Antibody Fv variants against an Aeromonas DUF4376 domain-containing protein

The target was a DUF4376 domain-containing protein from Aeromonas: MSIDWSKMRTPADLATEQAMADYEAWKVERQARVDALVVEVDGMTFDGNEISTRRMADMIAGADDLADTTEWTLADNGVSVVTIRQLKAALRLATEARTAIWNDGRPAKSFQS

Starting Fv, numbered sequentially along each chain: VH: QVQLQESGPGLVKPSETLSLTCTVSGFSLIRYGHHWVRQAPGKGLEWLGVIYGSTDTYYNTPFTSRLTISVDTSKNQFSLKLSSVTAADTAVYYCARPDEKGDMHWGQGTLVTVSS VL: EIVLTQSPDFQSVTPKEKVTITCRASQSVNKNLHWYQQKPDQSPKLLIKHASKLASGIPSRFSGSGSGTDFTLTINSLEAEDAATYYCQQVYGSPYTFGQGTKLEIK

The predicted pose of the binder on its target:
Amino acid sequence: MSIDWSKMRTPADLATEQAMADYEAWKVERQARVDALVVEVDGMTFDGNEISTRRMADMIAGADDLADTTEWTLADNGVSVVTIRQLKAALRLATEARTAIWNDGRPAKSFQS
Amino acid sequence: QVQLQESGPGLVKPSETLSLTCTVSGFSLIRYGHHWVRQAPGKGLEWLGVIYGSTDTYYNTPFTSRLTISVDTSKNQFSLKLSSVTAADTAVYYCARPDEKGDMHWGQGTLVTVSS
Amino acid sequence: EIVLTQSPDFQSVTPKEKVTITCRASQSVNKNLHWYQQKPDQSPKLLIKHASKLASGIPSRFSGSGSGTDFTLTINSLEAEDAATYYCQQVYGSPYTFGQGTKLEIK
């Protein structure tokens, strides 16, 4: 490997590249925490990821009564009969937990300095 | 290992507000429902209500107008307020919530007596 | 409101025998039914969740079965420490409700 001294990266350049890589890794890790999120309602563990919570919101919006029921695939891939009230509880828990994950401390963007 | 501890006054005067706090240690309040249950002396268990997240509450029918359950995640606490109490509200009060496996954990209970 | 009726209210039992306690719901609760044990001056202790799933640390002599309206708690070989009051609880419909309790004593 030959080195082009006119394009030699400085210690500051290398630190910036590492900080950008660390920041991107943290963003990926944060999204992975959200994707793996689960919540507990009434002895059942629900997936709390964005796809699952969208499906919860759709089912709730289409329901007539909190006592209405539907089949639902839980986090362990087991199918259970759940009430709309249980879906509303799961959605509330998941929404607040996702907000807490996104509000969890963010690494400083040191490459901005 | 979830641990729960009820706290609050053991004696409340009729017509006043019963106020209890449950302190949760060893585990976060986030992602779980938090319940209050009571048991009058020599009687069975009576579910009072639950809170899911910060605002999604469900109360037992007789308590709808008198009961407030709230949560303070910064203190890892959830609370019960029961207004306009009478002697019929004398009971042991329990807080309860599930762990990550869905196993319910209960506090030791606190006796609240409503008496002049 | 979903009413849970337990049977029997009271049972006096010889150690090592099999004990069966039933819980009947006034309407279907699917599998959203829990069983609790409460000893005198203690808080309730979860035995069975979701009709048939054994809670952590509970001896295997305890088992639960049922779905819909009819549920059973079974203690296969009763031990002296099993003397307690047992409650079923449904968590399907608000308000959540408990059965009236079943008291077991050891002969």

All structures and binding effects described here were predicted by a model, and experiments might show otherwise.

Mutant 1. The mutation L:N30H in CDR-L1 made the modelled interaction stronger (H: and L: mark the antibody's heavy and light chains; target residues have no prefix). Both asparagine and histidine lay against target V81. The flat ring may have covered the valine better, although no new contact appeared. This mutant became the parent.

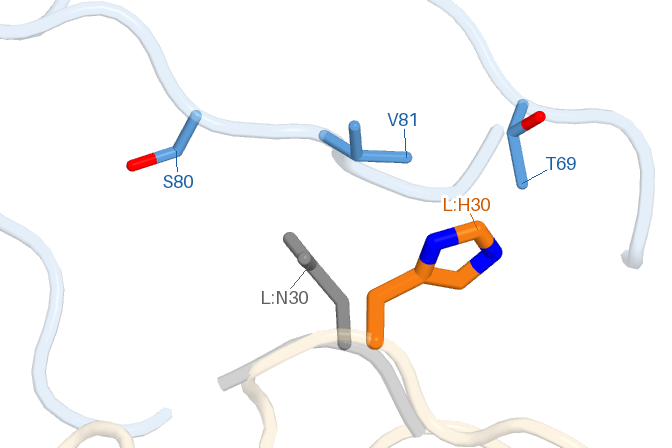
L:N30H near target T69, S80 and V81, with the old side chain gray, the new one orange and target residues blue. Here and below, any dashes link polar atoms that lie close in one sampled model; only those that persist from model to model count as bonds in the text.

Mutant 2. With H:Y52K and H:T55D in CDR-H2, the modelled interaction became far weaker. H:Y52 had rested against V41, A89 and L93 and hydrogen-bonded to D42, whereas H:T55 had only grazed R92. The Fv now adopted another pose, in which H:K52 formed a salt bridge with D4 and a hydrogen bond to the S6 backbone, and H:D55 had no stable partner. Lysine was probably a poor substitute for a ring on the original hydrophobic patch.

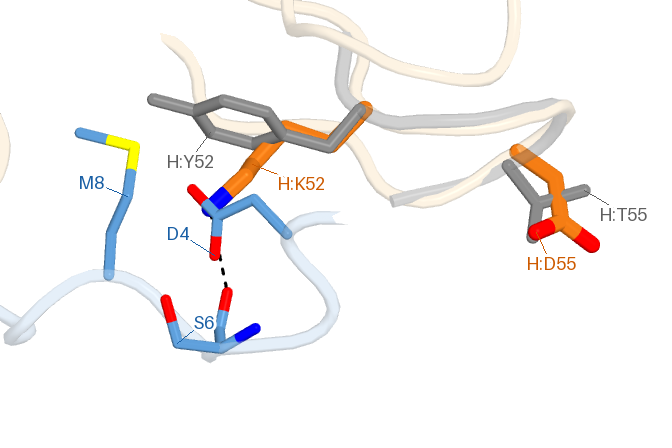
H:Y52K and H:T55D with target D4, S6 and M8, the parent superimposed on the new pose.

Mutant 3. Combining H:Y32H in CDR-H1 with H:G53A in CDR-H2 greatly weakened the modelled interaction, and the Fv could not be placed reliably. In the parent, H:Y32 leaned on E40, and H:G53 lightly touched the helix bearing R92, L93 and E96. Either a smaller ring over E40 or an added methyl group beside the helix could have been responsible.

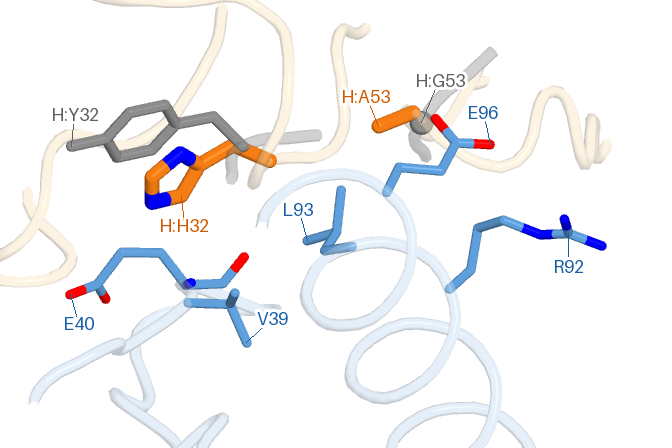
H:Y32H and H:G53A overlaid on the parent's pose, with target V39, E40, R92, L93 and E96.

Mutant 4. The modelled interaction was also far weaker when H:G53A was paired with H:D56S, and no dependable binding mode emerged. In the parent, H:D56 formed a salt bridge with K88 and lay against R92. Serine removed that charge, but a second loss involving H:G53A suggested that the loop might need glycine's small size or backbone freedom.

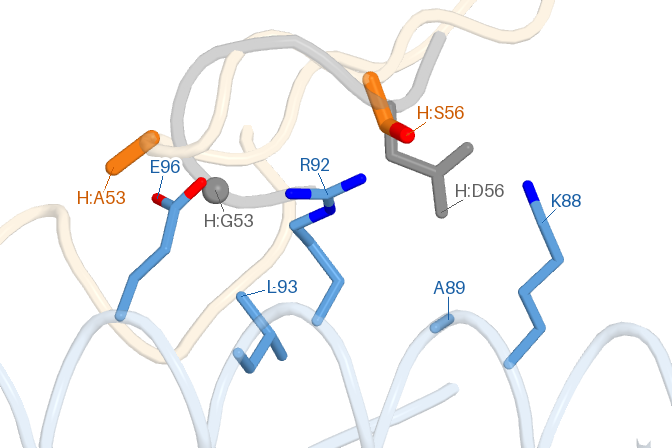
H:G53A and H:D56S overlaid on the parent's pose, with target K88, R92, L93 and E96.

Mutant 5. H:Y52M together with L:Y92H in CDR-L3 gave a much weaker modelled interaction and an uncertain pose. L:Y92 had contacted T69 and T83, with a hydrogen bond from its backbone to R85. Methionine kept H:52 hydrophobic but lacked the ring and the hydroxyl suited to D42, a plausible cause that could not be separated from the light-chain change.

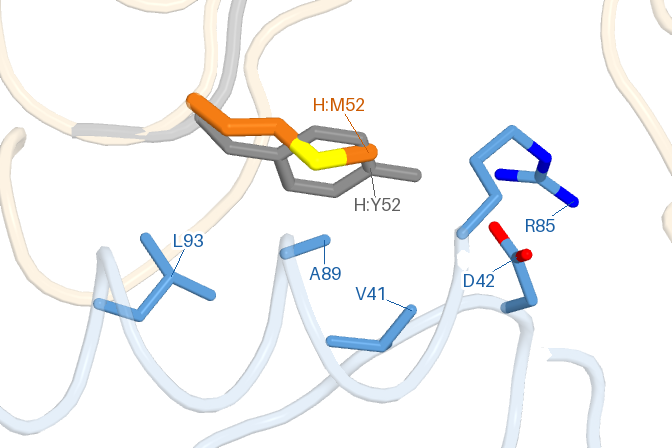
H:Y52M overlaid on the parent's pose, among target V41, D42, A89 and L93.

Mutant 6. H:I30V in CDR-H1 left the modelled interaction essentially unchanged. Valine touched A97 as isoleucine had, so the extra carbon appeared to contribute little. The parent kept H:I30.

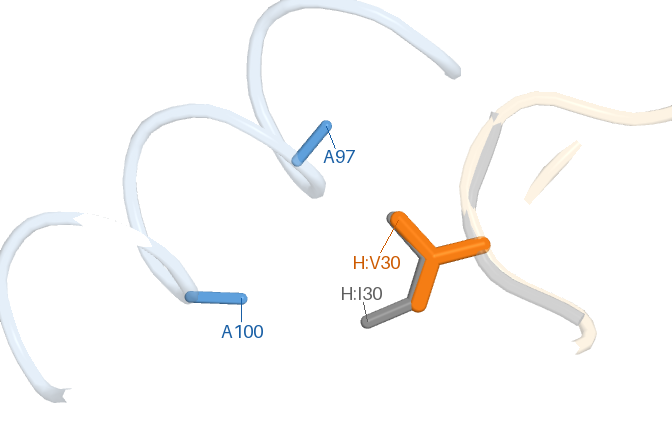
H:I30V beside target A97 and A100.

Mutant 7. The modelled interaction got weaker with L:V91L in CDR-L3. Leucine still contacted D42 and kept the hydrogen bond from its backbone to Q86, but the one to R85 disappeared, as did the contact between L:H50 and M44. The longer side chain may have nudged the light chain out of position.

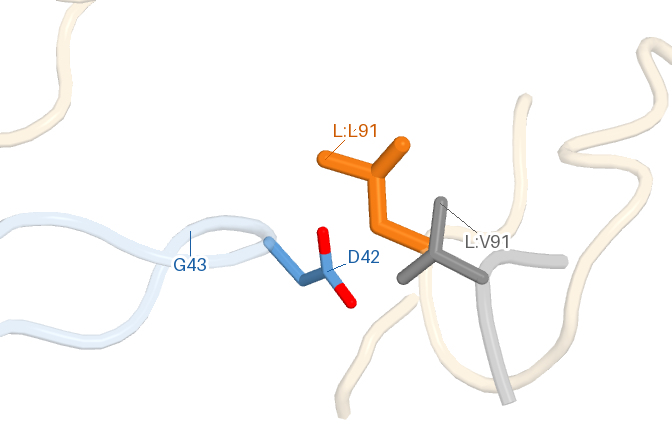
L:V91L beside target D42 and G43.

Mutant 8. H:D56T in CDR-H2 and L:N32Y in CDR-L1 together strengthened the modelled interaction. H:T56 gave up the salt bridge with K88 but stayed against R92 and added a hydrogen bond to it. L:Y32 exchanged asparagine's hydrogen bond to Q86 for one to S80 and settled against M44, a suitably nonpolar partner for a ring. These gains apparently outweighed the loss of the L:H50 contact with M44 and of the L:V91 backbone bond to Q86. Both mutations were carried forward.

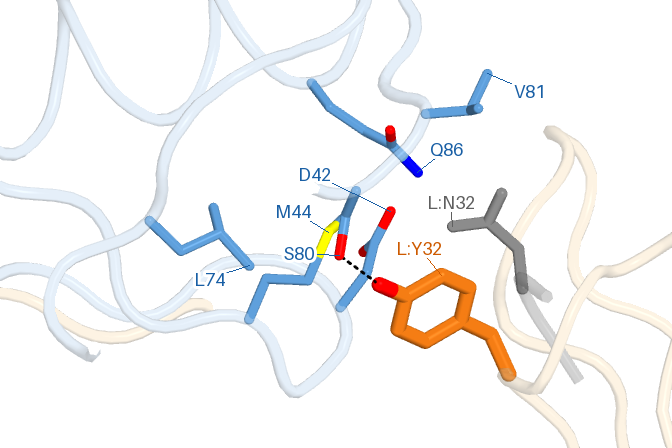
L:N32Y among target D42, M44, S80, V81 and Q86.

Mutant 9. Introducing H:T55Q and L:H30I made the modelled interaction much weaker and left the pose unresolved. H:T55 had only brushed R92 and E96, while L:H30 had covered V81. Branched isoleucine may have fitted there less well than a planar side chain, but these contacts did not explain so large a loss.

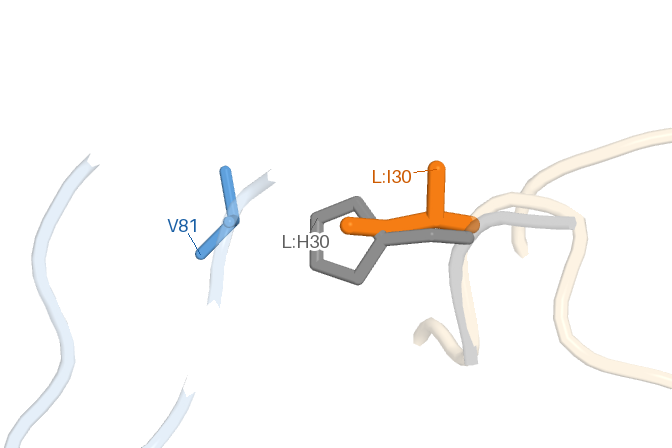
L:H30I overlaid on the parent's pose, beside target V81.

Mutant 10. A far weaker modelled interaction followed H:R31I in CDR-H1 and L:Y32W. H:R31 had stretched across L37, V39 and A97 and hydrogen-bonded to the V38 backbone. Isoleucine, shorter and without a side-chain donor, kept only the V39 contact and the main-chain bond to E40. L:W32 touched M44 and S80 but lost the hydrogen bond to S80. Both changes may have contributed.

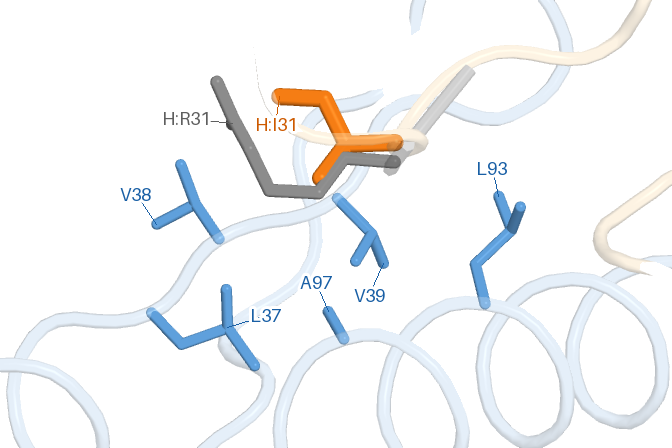
H:R31I with target L37, V38, V39 and A97.

Mutant 11. H:R31V with H:T55E sharply weakened the modelled interaction, and no reliable complex was obtained. Since H:T55 had been peripheral, the likelier cause was that valine could not reproduce arginine's reach across L37, V39 and A97 or its bond to V38.

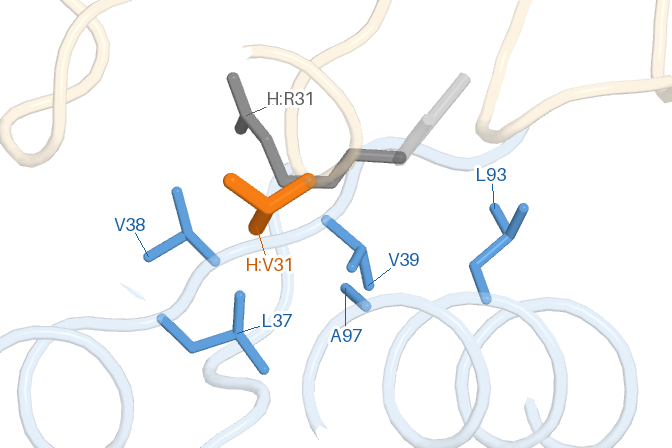
H:R31V with target L37, V38, V39 and A97.

Mutant 12. On its own, H:T56S made the modelled interaction weaker. Serine remained against R92 but no longer hydrogen-bonded to it. Both side chains carry a hydroxyl, so threonine's methyl group may have helped to orient it toward the arginine.

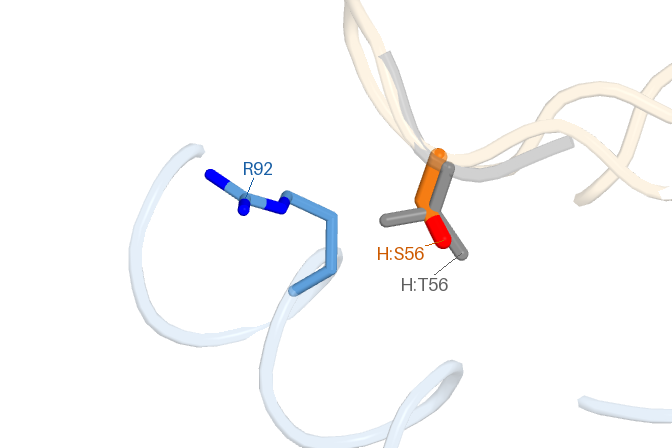
H:T56S beside target R92.

Mutant 13. When H:R31I was combined with H:G53Y, the modelled interaction became far weaker, with no well-defined pose. The mutant lacked the arginine that had spanned L37, V39 and A97, and it carried a bulky ring where glycine had skimmed R92, L93 and E96. Lost contacts and crowding were both plausible causes.

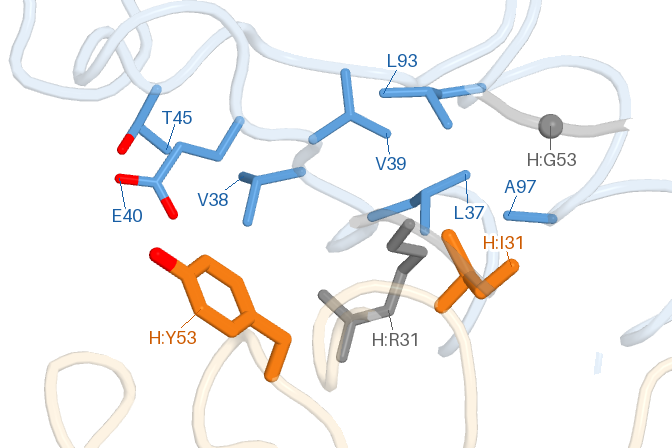
H:R31I and H:G53Y with target L37, V38, V39, E40, L93 and A97.

Mutant 14. The pair H:Y32R and L:V91H weakened the modelled interaction severely, leaving the Fv's placement uncertain. The parent residues had rested against E40 and D42, respectively. Although arginine and histidine can pair with acids, shape may have mattered more than charge at one or both sites.

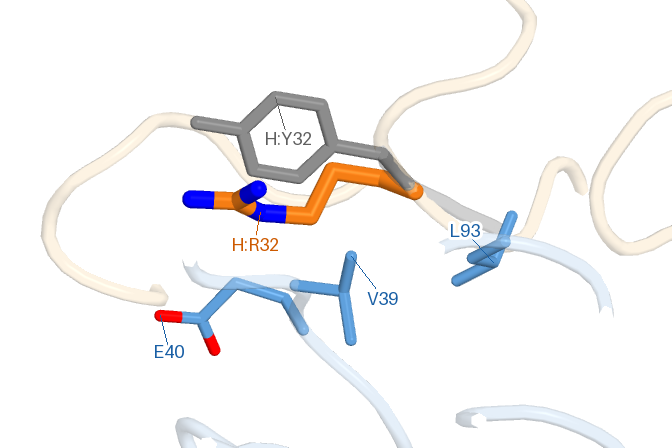
H:Y32R overlaid on the parent's pose, with target V39, E40 and L93.

Mutant 15. With L:Y32Q and L:Y92F, the modelled interaction grew stronger. L:Q32 traded tyrosine's contacts with M44 and S80 for hydrogen bonds to Q86 and the V81 backbone. L:F92 kept the T83 contact and its backbone bond to R85, lost the bond to Q86 and reached T69. In addition, L:H50 returned to M44, and the L:V91 backbone again bonded to R85 and Q86. The slimmer side chains may have let the light-chain loops seat more closely. This mutant became the parent.

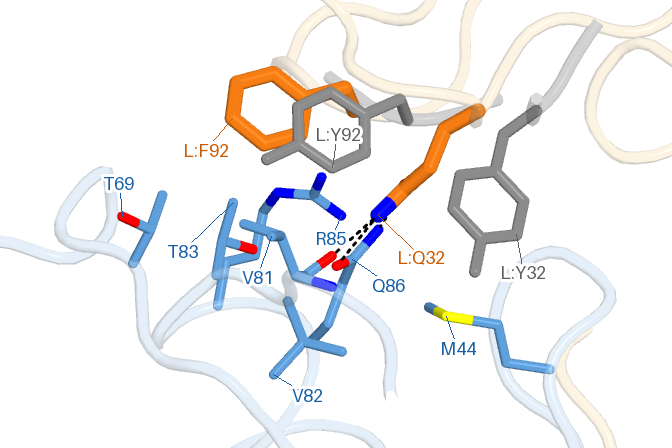
L:Y32Q and L:Y92F among target M44, T69, V81, T83, R85 and Q86.

Mutant 16. H:Y58D in CDR-H2 plus L:Q32N produced a much weaker modelled interaction. H:D58 stayed against R85, as tyrosine had, and gained a salt bridge with it, but L:Y96 and the L:V91 backbone lost their hydrogen bonds to that arginine. The shorter L:N32 merely grazed M44 and V81, and L:H50 lost its bond to the D42 backbone. Because earlier parents had tolerated L:N32, the aspartate may have contributed by drawing R85 away from the light chain.

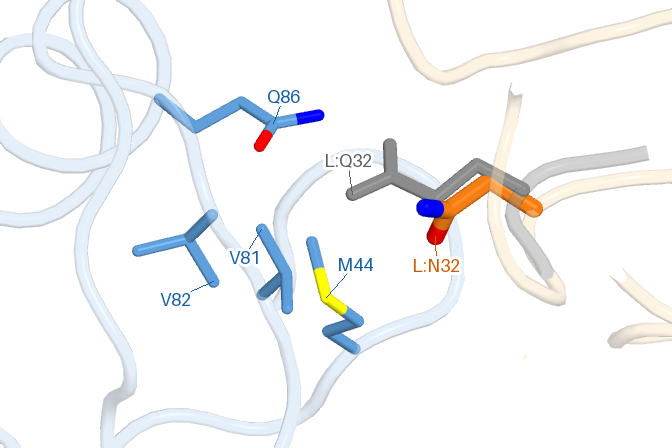
L:Q32N with target M44, V81, V82 and Q86.

The best design was mutant 15, which carried H:D56T, L:N30H, L:N32Q and L:Y92F relative to the starting Fv and had a far stronger modelled interaction.

Final sequence: VH: QVQLQESGPGLVKPSETLSLTCTVSGFSLIRYGHHWVRQAPGKGLEWLGVIYGSTTTYYNTPFTSRLTISVDTSKNQFSLKLSSVTAADTAVYYCARPDEKGDMHWGQGTLVTVSS VL: EIVLTQSPDFQSVTPKEKVTITCRASQSVHKQLHWYQQKPDQSPKLLIKHASKLASGIPSRFSGSGSGTDFTLTINSLEAEDAATYYCQQVFGSPYTFGQGTKLEIK

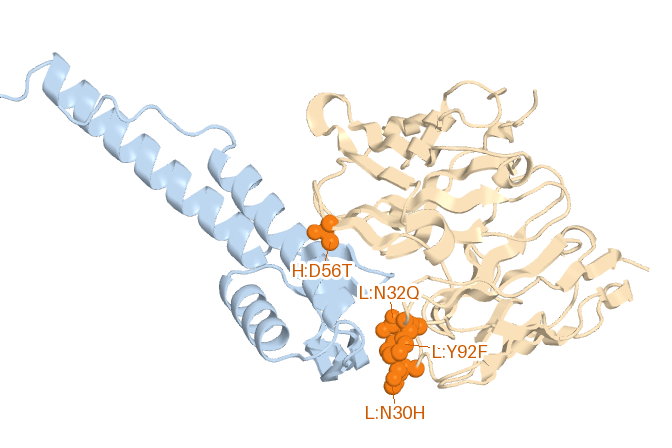
The final complex, with the target pale blue, the Fv pale orange and side chains that differ from the start as orange spheres.

On the heavy chain, the predictions favored a long, hydrogen-bonding arginine at H:31 along target L37 to V39, and a tyrosine at H:52 that covered V41, A89 and L93 while bonding to D42. They also favored tyrosines at H:32 and H:58 against E40 and R85, glycine at H:53, and threonine over serine at H:56 beside R92. Either isoleucine or valine served at H:30. On the light chain, they favored histidine at L:30 against V81, glutamine at L:32 reaching V81 and Q86, compact valine at L:91, and phenylalanine at L:92 over T69 and T83. H:S54, L:H50 and L:Y96 supplied further hydrogen bonds but were never varied.

The predictions disfavored shortening H:R31, removing the heavy-chain tyrosine rings at the interface, enlarging H:G53 or L:V91, and adding a charge merely because an opposite one lay nearby. Only the preferences at H:30, H:56, L:30 and L:91 were tested by single mutations; the rest were inferred from pairs and were less certain.